A nanobody against Halteria grandinella lysozyme

The surface this nanobody covered on Halteria grandinella lysozyme was a patchwork of helices, loops and short strands, with acidic, polar and hydrophobic side chains close together. The starting design reached it with all three CDR loops, chiefly CDR3. Every structure and outcome here reflected a model's prediction of the interface, and none came from a laboratory measurement.

The target sequence: MDKFSTPSFNDHLSLIKHFEGYKGTTYKCPADVNTIGYGHTGKDVVDGMKITQEQGEKFLKEELKEHRGHVEKQFKGIPLKENQIGALTSFCYNVGPGNLNKSTLKKRILAGEDPNKVAKEELPKWNKAAGKELPGLSRRREAEAALFCK

The starting nanobody: QVQLVESGGGLVQAGGSLRLSCAASGRTDLTYFIGWFRQAQGKEREFVATISWRSGSTYYTNSVKGRFTISRDDATNTVYLQMNSLKPEDTAIYYCAASESASLAVLENGEYYIYWGQGTQVTVSS

Modelled complex:
Amino acid sequence: MDKFSTPSFNDHLSLIKHFEGYKGTTYKCPADVNTIGYGHTGKDVVDGMKITQEQGEKFLKEELKEHRGHVEKQFKGIPLKENQIGALTSFCYNVGPGNLNKSTLKKRILAGEDPNKVAKEELPKWNKAAGKELPGLSRRREAEAALFCK
Amino acid sequence: QVQLVESGGGLVQAGGSLRLSCAASGRTDLTYFIGWFRQAQGKEREFVATISWRSGSTYYTNSVKGRFTISRDDATNTVYLQMNSLKPEDTAIYYCAASESASLAVLENGEYYIYWGQGTQVTVSS
């Protein structure tokens, strides 16, 4: 039952697209900021701007290269599969490279623990706002753990 | 290592103004947001405002829109919160915080702000 309440994904791009959403025309996010694509912001985002989904994916892919770089650097010397790197890239994008760097997840994997066990146990802990669990974050972490463990 | 030091808090009458400053030493290209949270006595910490360091875009909680303005000064690595039309409900300890998250979905979530200042007290008397 819980398996069917959380979407599963074949790669980190699909996962992030699901949880970040898409808009092909400039919109104001809830914080009243010009935003386009999968949450892209910046000086290049002007009022009335339109992009295709392909252009939105290009913005996201460029951003993800940076975060993948952080993952590869932080896990240097650990033979991670592409789905594992992808799951960590999604996590890094959402929580930031400093939080990944300080995480018990990183410490346990670098210490030689089974990465799949670590992902299943540690990713779900990142599911709170103001001390309370958020179901949307819990679903996101579960999806990331599932991707990691494929 | 980002270090955040707040200043500018104090006592002010309702309807008055204060400007908070957050000096951000050691800031790097990993920083996406520097912003403000506040915590009134007996209440949960809540998001107030944040500014994207990469784009300059600003974000505010609804209760402060039109009254508070967040800004930054790249030359001094300082973030400001100009607080106008202050109300007794604005009384709180105000914390500067920095985030390395790229996700707008969590920009109001203090759990993902990795660096925090010590806080500065703002008291608005009626």

Residues were numbered sequentially along each chain, without an antibody numbering scheme. Every edit was to the nanobody, and each mutant was compared with the working design, the best up to that point.

1. The first mutant carried I114T in CDR3, where isoleucine rested against the target's G98, N99 and K102. It ranked far worse and was dropped. The model could no longer place the nanobody reliably, perhaps because the smaller, more polar threonine covered this patch poorly.

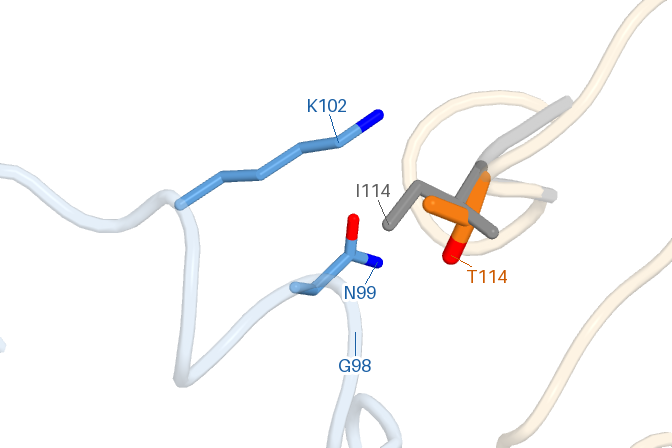
I114T beside the target's G98, N99 and K102, with the old side chain gray, the new one orange and target residues blue. These views use one predicted model apiece and draw its polar contacts as dashes; only those that persist from model to model count as bonds in the text.

2. Next came S55T, T58N and N109K together. S55 touched the target's G42, T58 grazed its A31 and V33, and N109 lay against its A129 while hydrogen bonding to the K128 backbone. The result was a predicted loss, with the binding position uncertain, and none was kept. A lysine near the target's K128 may have been repelled, but no edit could be singled out.

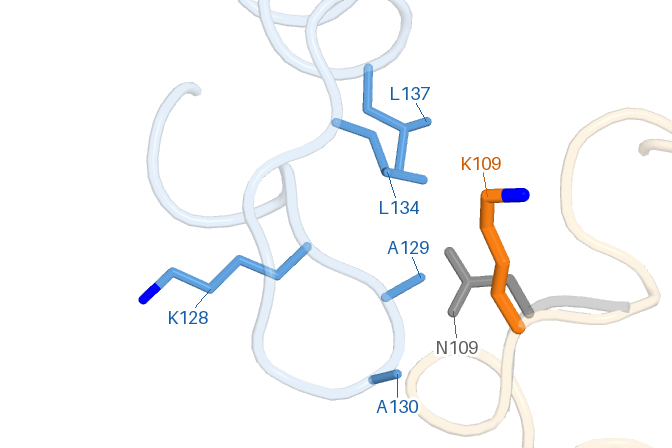
N109K near the target's K128, A129, A130, L134 and L137.

3. A102V enlarged a CDR3 alanine that sat against the target's Y93 and shared a backbone-to-backbone hydrogen bond with it. A large predicted loss ruled it out, and no dependable docking emerged. With the two backbones so close, there was probably little room for a branched side chain.

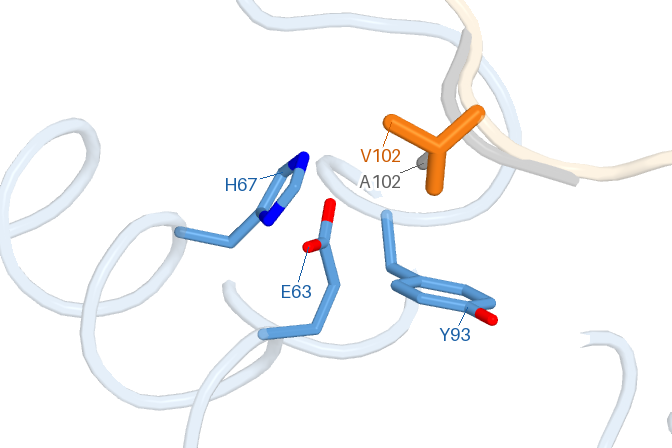
A102V with the target's E63, H67 and Y93.

4. Y32E replaced a CDR1 tyrosine that hydrogen bonded to the target's E63 and H67 and leaned on the latter. The ranking was essentially unchanged, so tyrosine stayed. The glutamate put a negative charge near the target's E66, while the nanobody's S103 gained a hydrogen bond to the target's N94, which may have compensated.

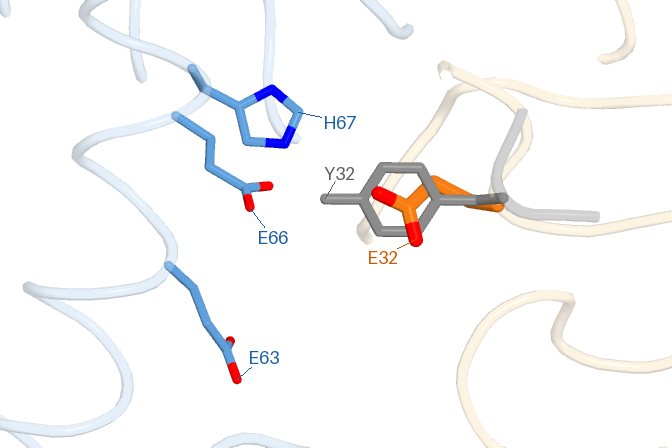
Y32E facing the target's E63, E66 and H67.

5. L30F put an aromatic ring where CDR1's leucine met the target's P97. This mutant ranked far worse and was discarded, with no trustworthy arrangement of the complex. The rigid ring may have been too bulky for the site.

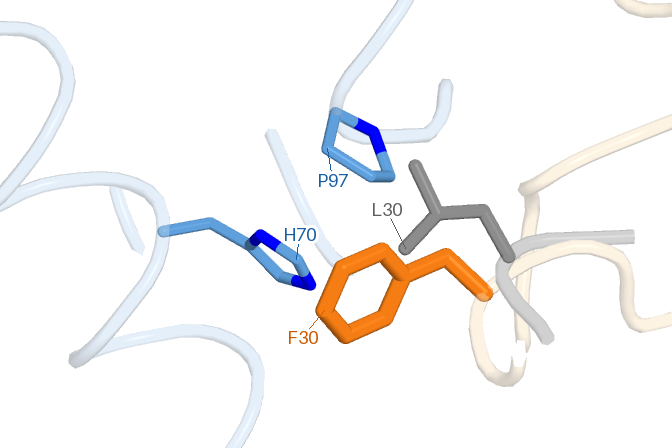
L30F near the target's H70 and P97.

6. In CDR2, Y59W exchanged a tyrosine that lay across the target's C29, A31 and V33. It brought a predicted gain, and W59 entered the working design. The tryptophan made no consistent contact with the target in this prediction, so the contacts did not explain the improvement.

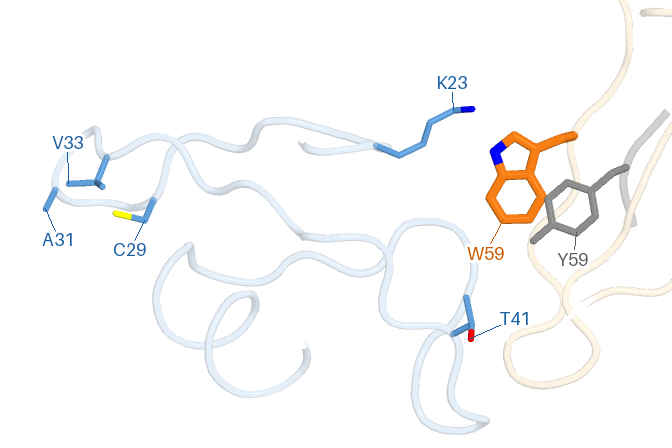
Y59W with the target's K23, C29, A31, V33 and T41.

7. S103L, Y112F and I114L altered CDR3 together. S103 hydrogen bonded to the target's E20, N94 and Y93 backbone. Y112 touched the target's N94, V95 and L137 and bonded to its R141 and W126 backbone, while I114 covered its G98, N99 and K102. The predicted loss was large, and the set was rejected. No reliable complex remained to show why, although leucine at 103 could not have supplied serine's side-chain hydrogen bonds.

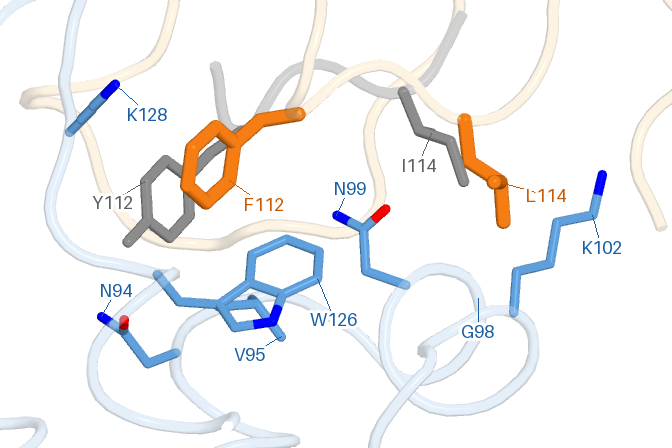
Y112F and I114L among the target's N94, V95, G98, N99, K102, W126 and K128.

8. R54H replaced the CDR2 arginine that formed a salt bridge with the target's E66. The mutant ranked far worse, its placement was uncertain, and arginine stayed. Histidine, being shorter and mostly uncharged, probably could not maintain the bridge.

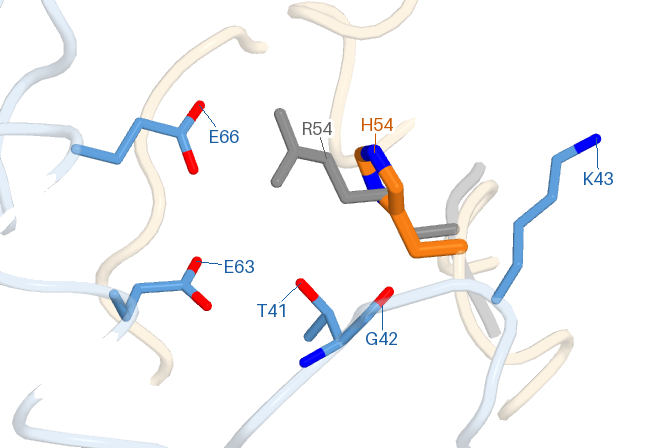
R54H, laid onto the earlier design's pose, with the target's T41, G42, K43, E63 and E66.

9. G56Y added a large side chain at a CDR2 glycine that had no regular contact with the target. It ranked worse and was not kept. The tyrosine only brushed the target's K43, and the nanobody's S55 gained contact with the target's G42. These small additions may not have repaid the loss of glycine's backbone freedom.

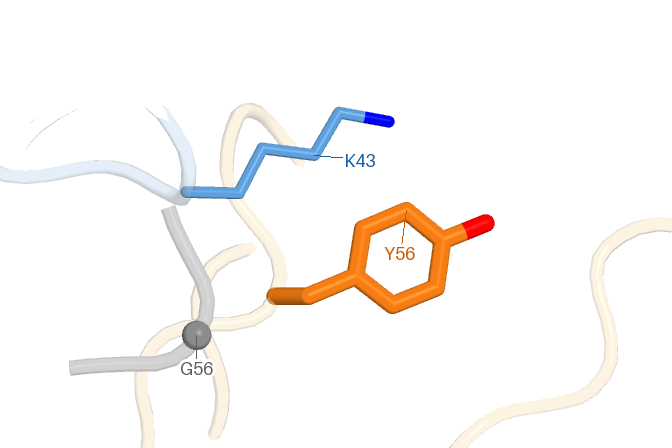
G56Y near the target's K43.

10. This mutant combined Y32R, A105M and I114L. Y32 hydrogen bonded to the target's E63 and H67, A105 skimmed its E20 and R140, and I114 met its G98, N99 and K102. A predicted gain carried all three into the working design. R32 formed salt bridges with the target's E63 and E66 and still bonded to H67, M105 reached the target's G136 and L137, and L114 kept only the G98 contact. Matching the acidic patch and adding hydrophobic contact were both plausible reasons, but their contributions could not be separated.

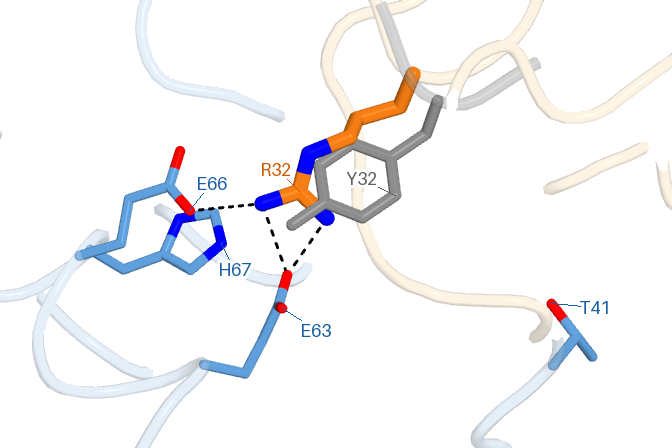
Y32R with the target's T41, E63, E66 and H67.

11. S101D, N109Q and Y112N followed. S101 touched the target's V95 and bonded to its N94 backbone, and N109 did likewise with its A129 and K128 backbone. Y112 nestled against the target's V95, W126 and L137, with hydrogen bonds to N99 and W126. The mutant ranked far worse and was abandoned, with no credible docking. Losing the ring or placing a charge beside V95 could each have contributed.

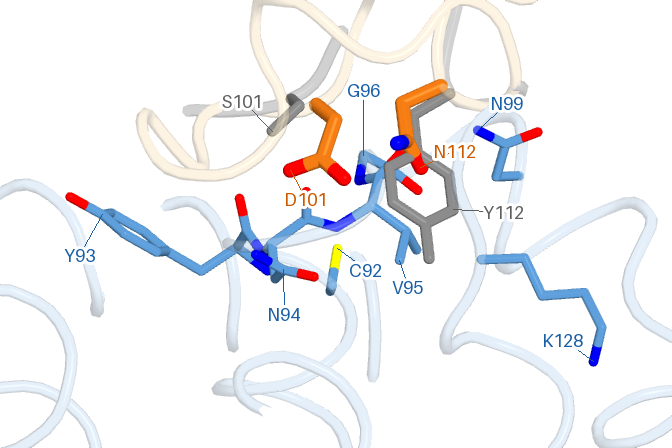
Y112N and S101D, laid onto the earlier design's pose, with the target's C92 to G96, N99 and K128.

12. S55D, S57N and S103G replaced three serines. S55 lightly touched the target's T41 and G42, S57 met its V33, and S103 sat against its Y93 and N94, hydrogen bonding to E20 and N94. A predicted loss left the working design as it was. D55 found no lasting partner, N57 only grazed the target's T41, and G103 had just a backbone bond to the target's Y93. The nanobody's M105 also lost the target's L137, so the cost may have been spread over several sites.

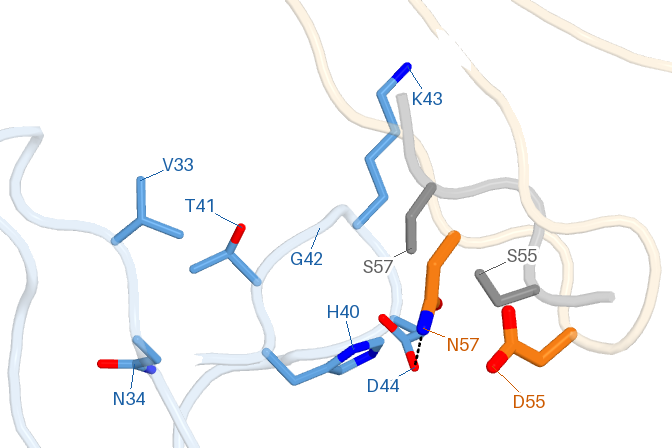
S57N and S55D near the target's V33, N34 and H40 to D44.

13. A102S added a hydroxyl to the alanine that touched the target's Y93 and bonded to its backbone. The ranking held level, and alanine was retained. Serine preserved those contacts and hydrogen bonded to the target's E63 and H67. The nanobody's R54 also gained a salt bridge to the target's E63, and its S101 a bond to the target's Y93 backbone. Serine appeared small enough to fit, but the new bonds may merely have replaced bonds to water.

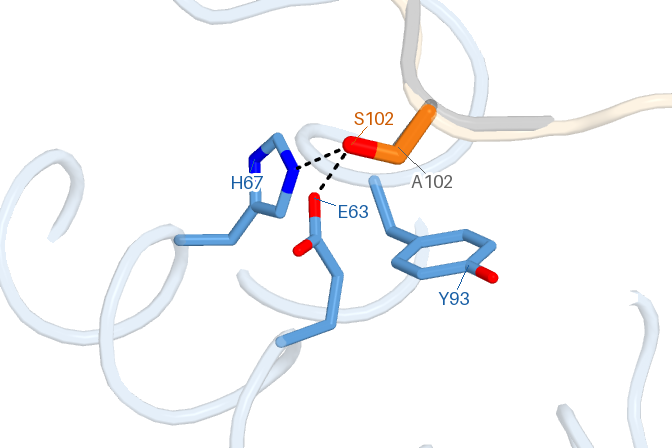
A102S with the target's E63, H67 and Y93.

14. L30E, R32H and L104S came together. L30 skirted the target's H70 and P97, R32 engaged its E63, E66 and H67, and L104 rested on its G39. The predicted loss was severe, the complex was poorly defined, and all three were dropped. Removing two leucines and a positive charge at once left several possible causes.

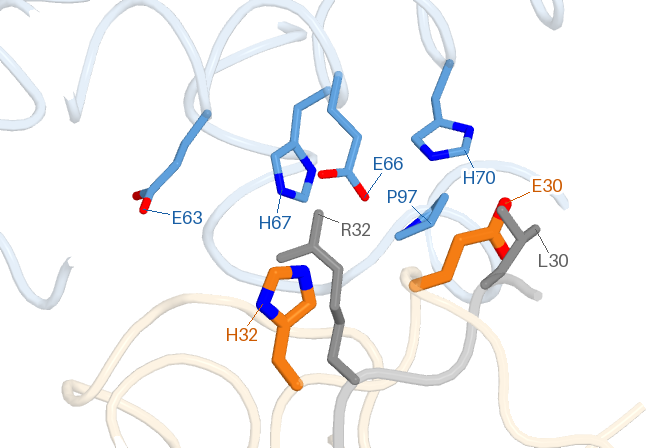
R32H and L30E near the target's E63, E66, H67, H70 and P97.

15. E108F changed a CDR3 glutamate that had no persistent contact with the target. It ranked worse, so glutamate remained. The phenylalanine did reach the target's A31, but perhaps left too much of its hydrophobic ring exposed to water.

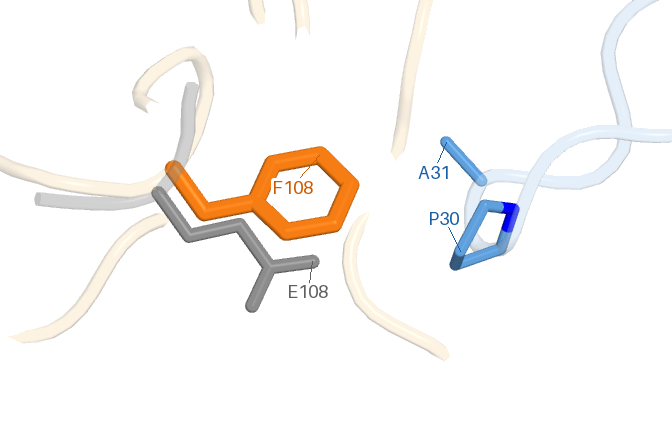
E108F beside the target's P30 and A31.

16. S55T, N109I and E111K were tried as a set. S55 brushed the target's T41 and G42, and N109 touched its A129 and bonded to the K128 backbone. E111 lay along the target's K128 and A129, bonding to the A130 and G131 backbones. The ranking barely moved, and none was adopted. T55 sat more firmly on the same two residues, I109 kept only the A129 contact, and K111 shifted to the target's W126 and K125 backbone. The nanobody's Y112 traded the target's L137 for N94. These exchanges may have roughly cancelled.

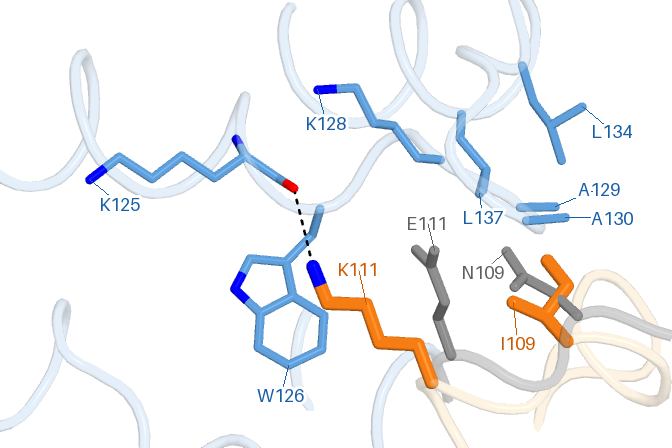
E111K and N109I with the target's K125, W126, K128 to A130, L134 and L137.

17. Y112F, now alone, removed the hydroxyl from the tyrosine that lay against the target's V95, W126 and L137 and hydrogen bonded to its N99 and W126 backbone. The mutant ranked better and became the working design. Phenylalanine kept all but the bond to W126, while the nanobody's S103 lost its bond to the target's N94 and M105 lost the target's L137. The contacts alone did not explain the gain, though this hydrophobic pocket may have preferred a plain ring. With F112 and L114 both now accepted, S103L became the main suspect in mutant 7.

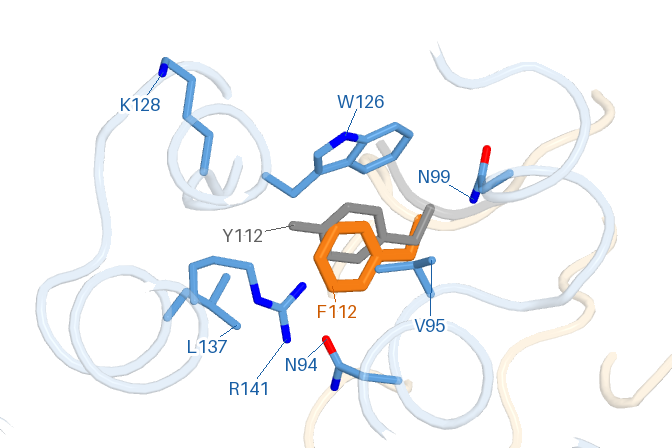
Y112F among the target's N94, V95, N99, W126, K128, L137 and R141.

18. S103F, V106I and L114F each added bulk to CDR3. S103 bonded to the target's E20 and touched its Y93, V106 grazed its N94 and L137, and L114 met its G98. A large predicted loss followed, with no convincing placement, and the edits were discarded. Crowding was a plausible cause, particularly at 103, although that edit was never isolated.

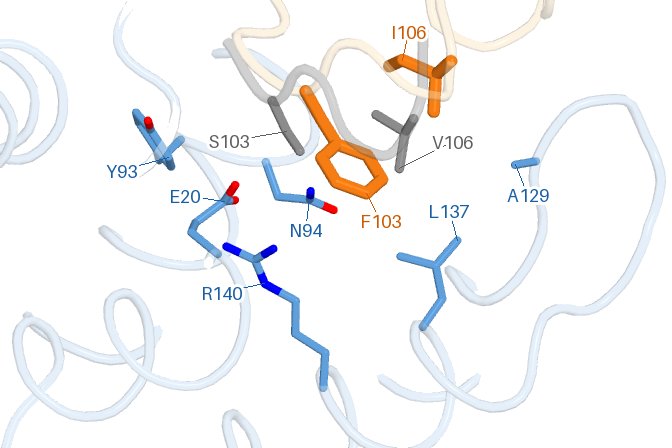
S103F and V106I with the target's E20, Y93, N94, A129, L137 and R140.

The best design overall was mutant 17, carrying Y32R, Y59W, A105M, Y112F and I114L. It ranked far better than the start, and its predicted interface was moderately confident. In that final model, W59 touched the target's C29 and M105 lay against the target's E20.

The final sequence: QVQLVESGGGLVQAGGSLRLSCAASGRTDLTRFIGWFRQAQGKEREFVATISWRSGSTWYTNSVKGRFTISRDDATNTVYLQMNSLKPEDTAIYYCAASESASLMVLENGEFYLYWGQGTQVTVSS

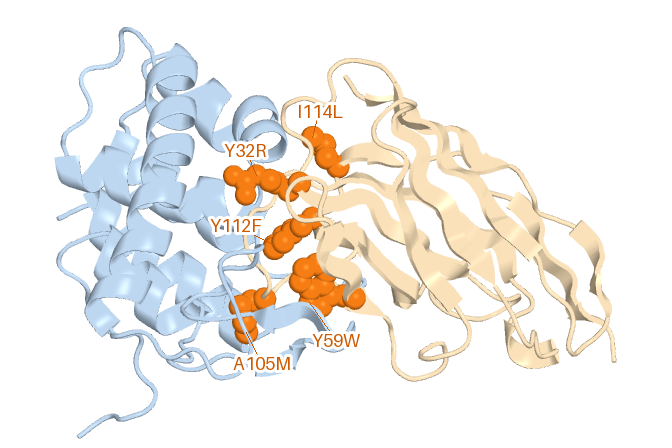
The whole final complex, with the target pale blue, the nanobody pale orange and the side chains that differ from the start as orange spheres.

The predictions favored a nanobody whose CDR3 residues 100 to 104 ran closely along the target's Y93 to G98, E20 and G39. Position 102 needed a small side chain, alanine or serine rather than valine. Serine seemed best at 103, since every mutant that replaced it ranked worse, though always alongside other edits. Facing the target's acidic E63 and E66, the predictions favored arginine at 54 and, less certainly, at 32.

Hydrophobic side chains carried much of the rest: phenylalanine at 112 against the target's V95, W126 and L137, leucine or isoleucine at 114 over its G98, and tryptophan at 59 near its C29. Methionine at 105 was supported only as part of a group. The predictions disfavored threonine at 114, histidine at 54 and aromatic rings at 30, 56 and 108, and they did not reliably reward extra contacts for their own sake.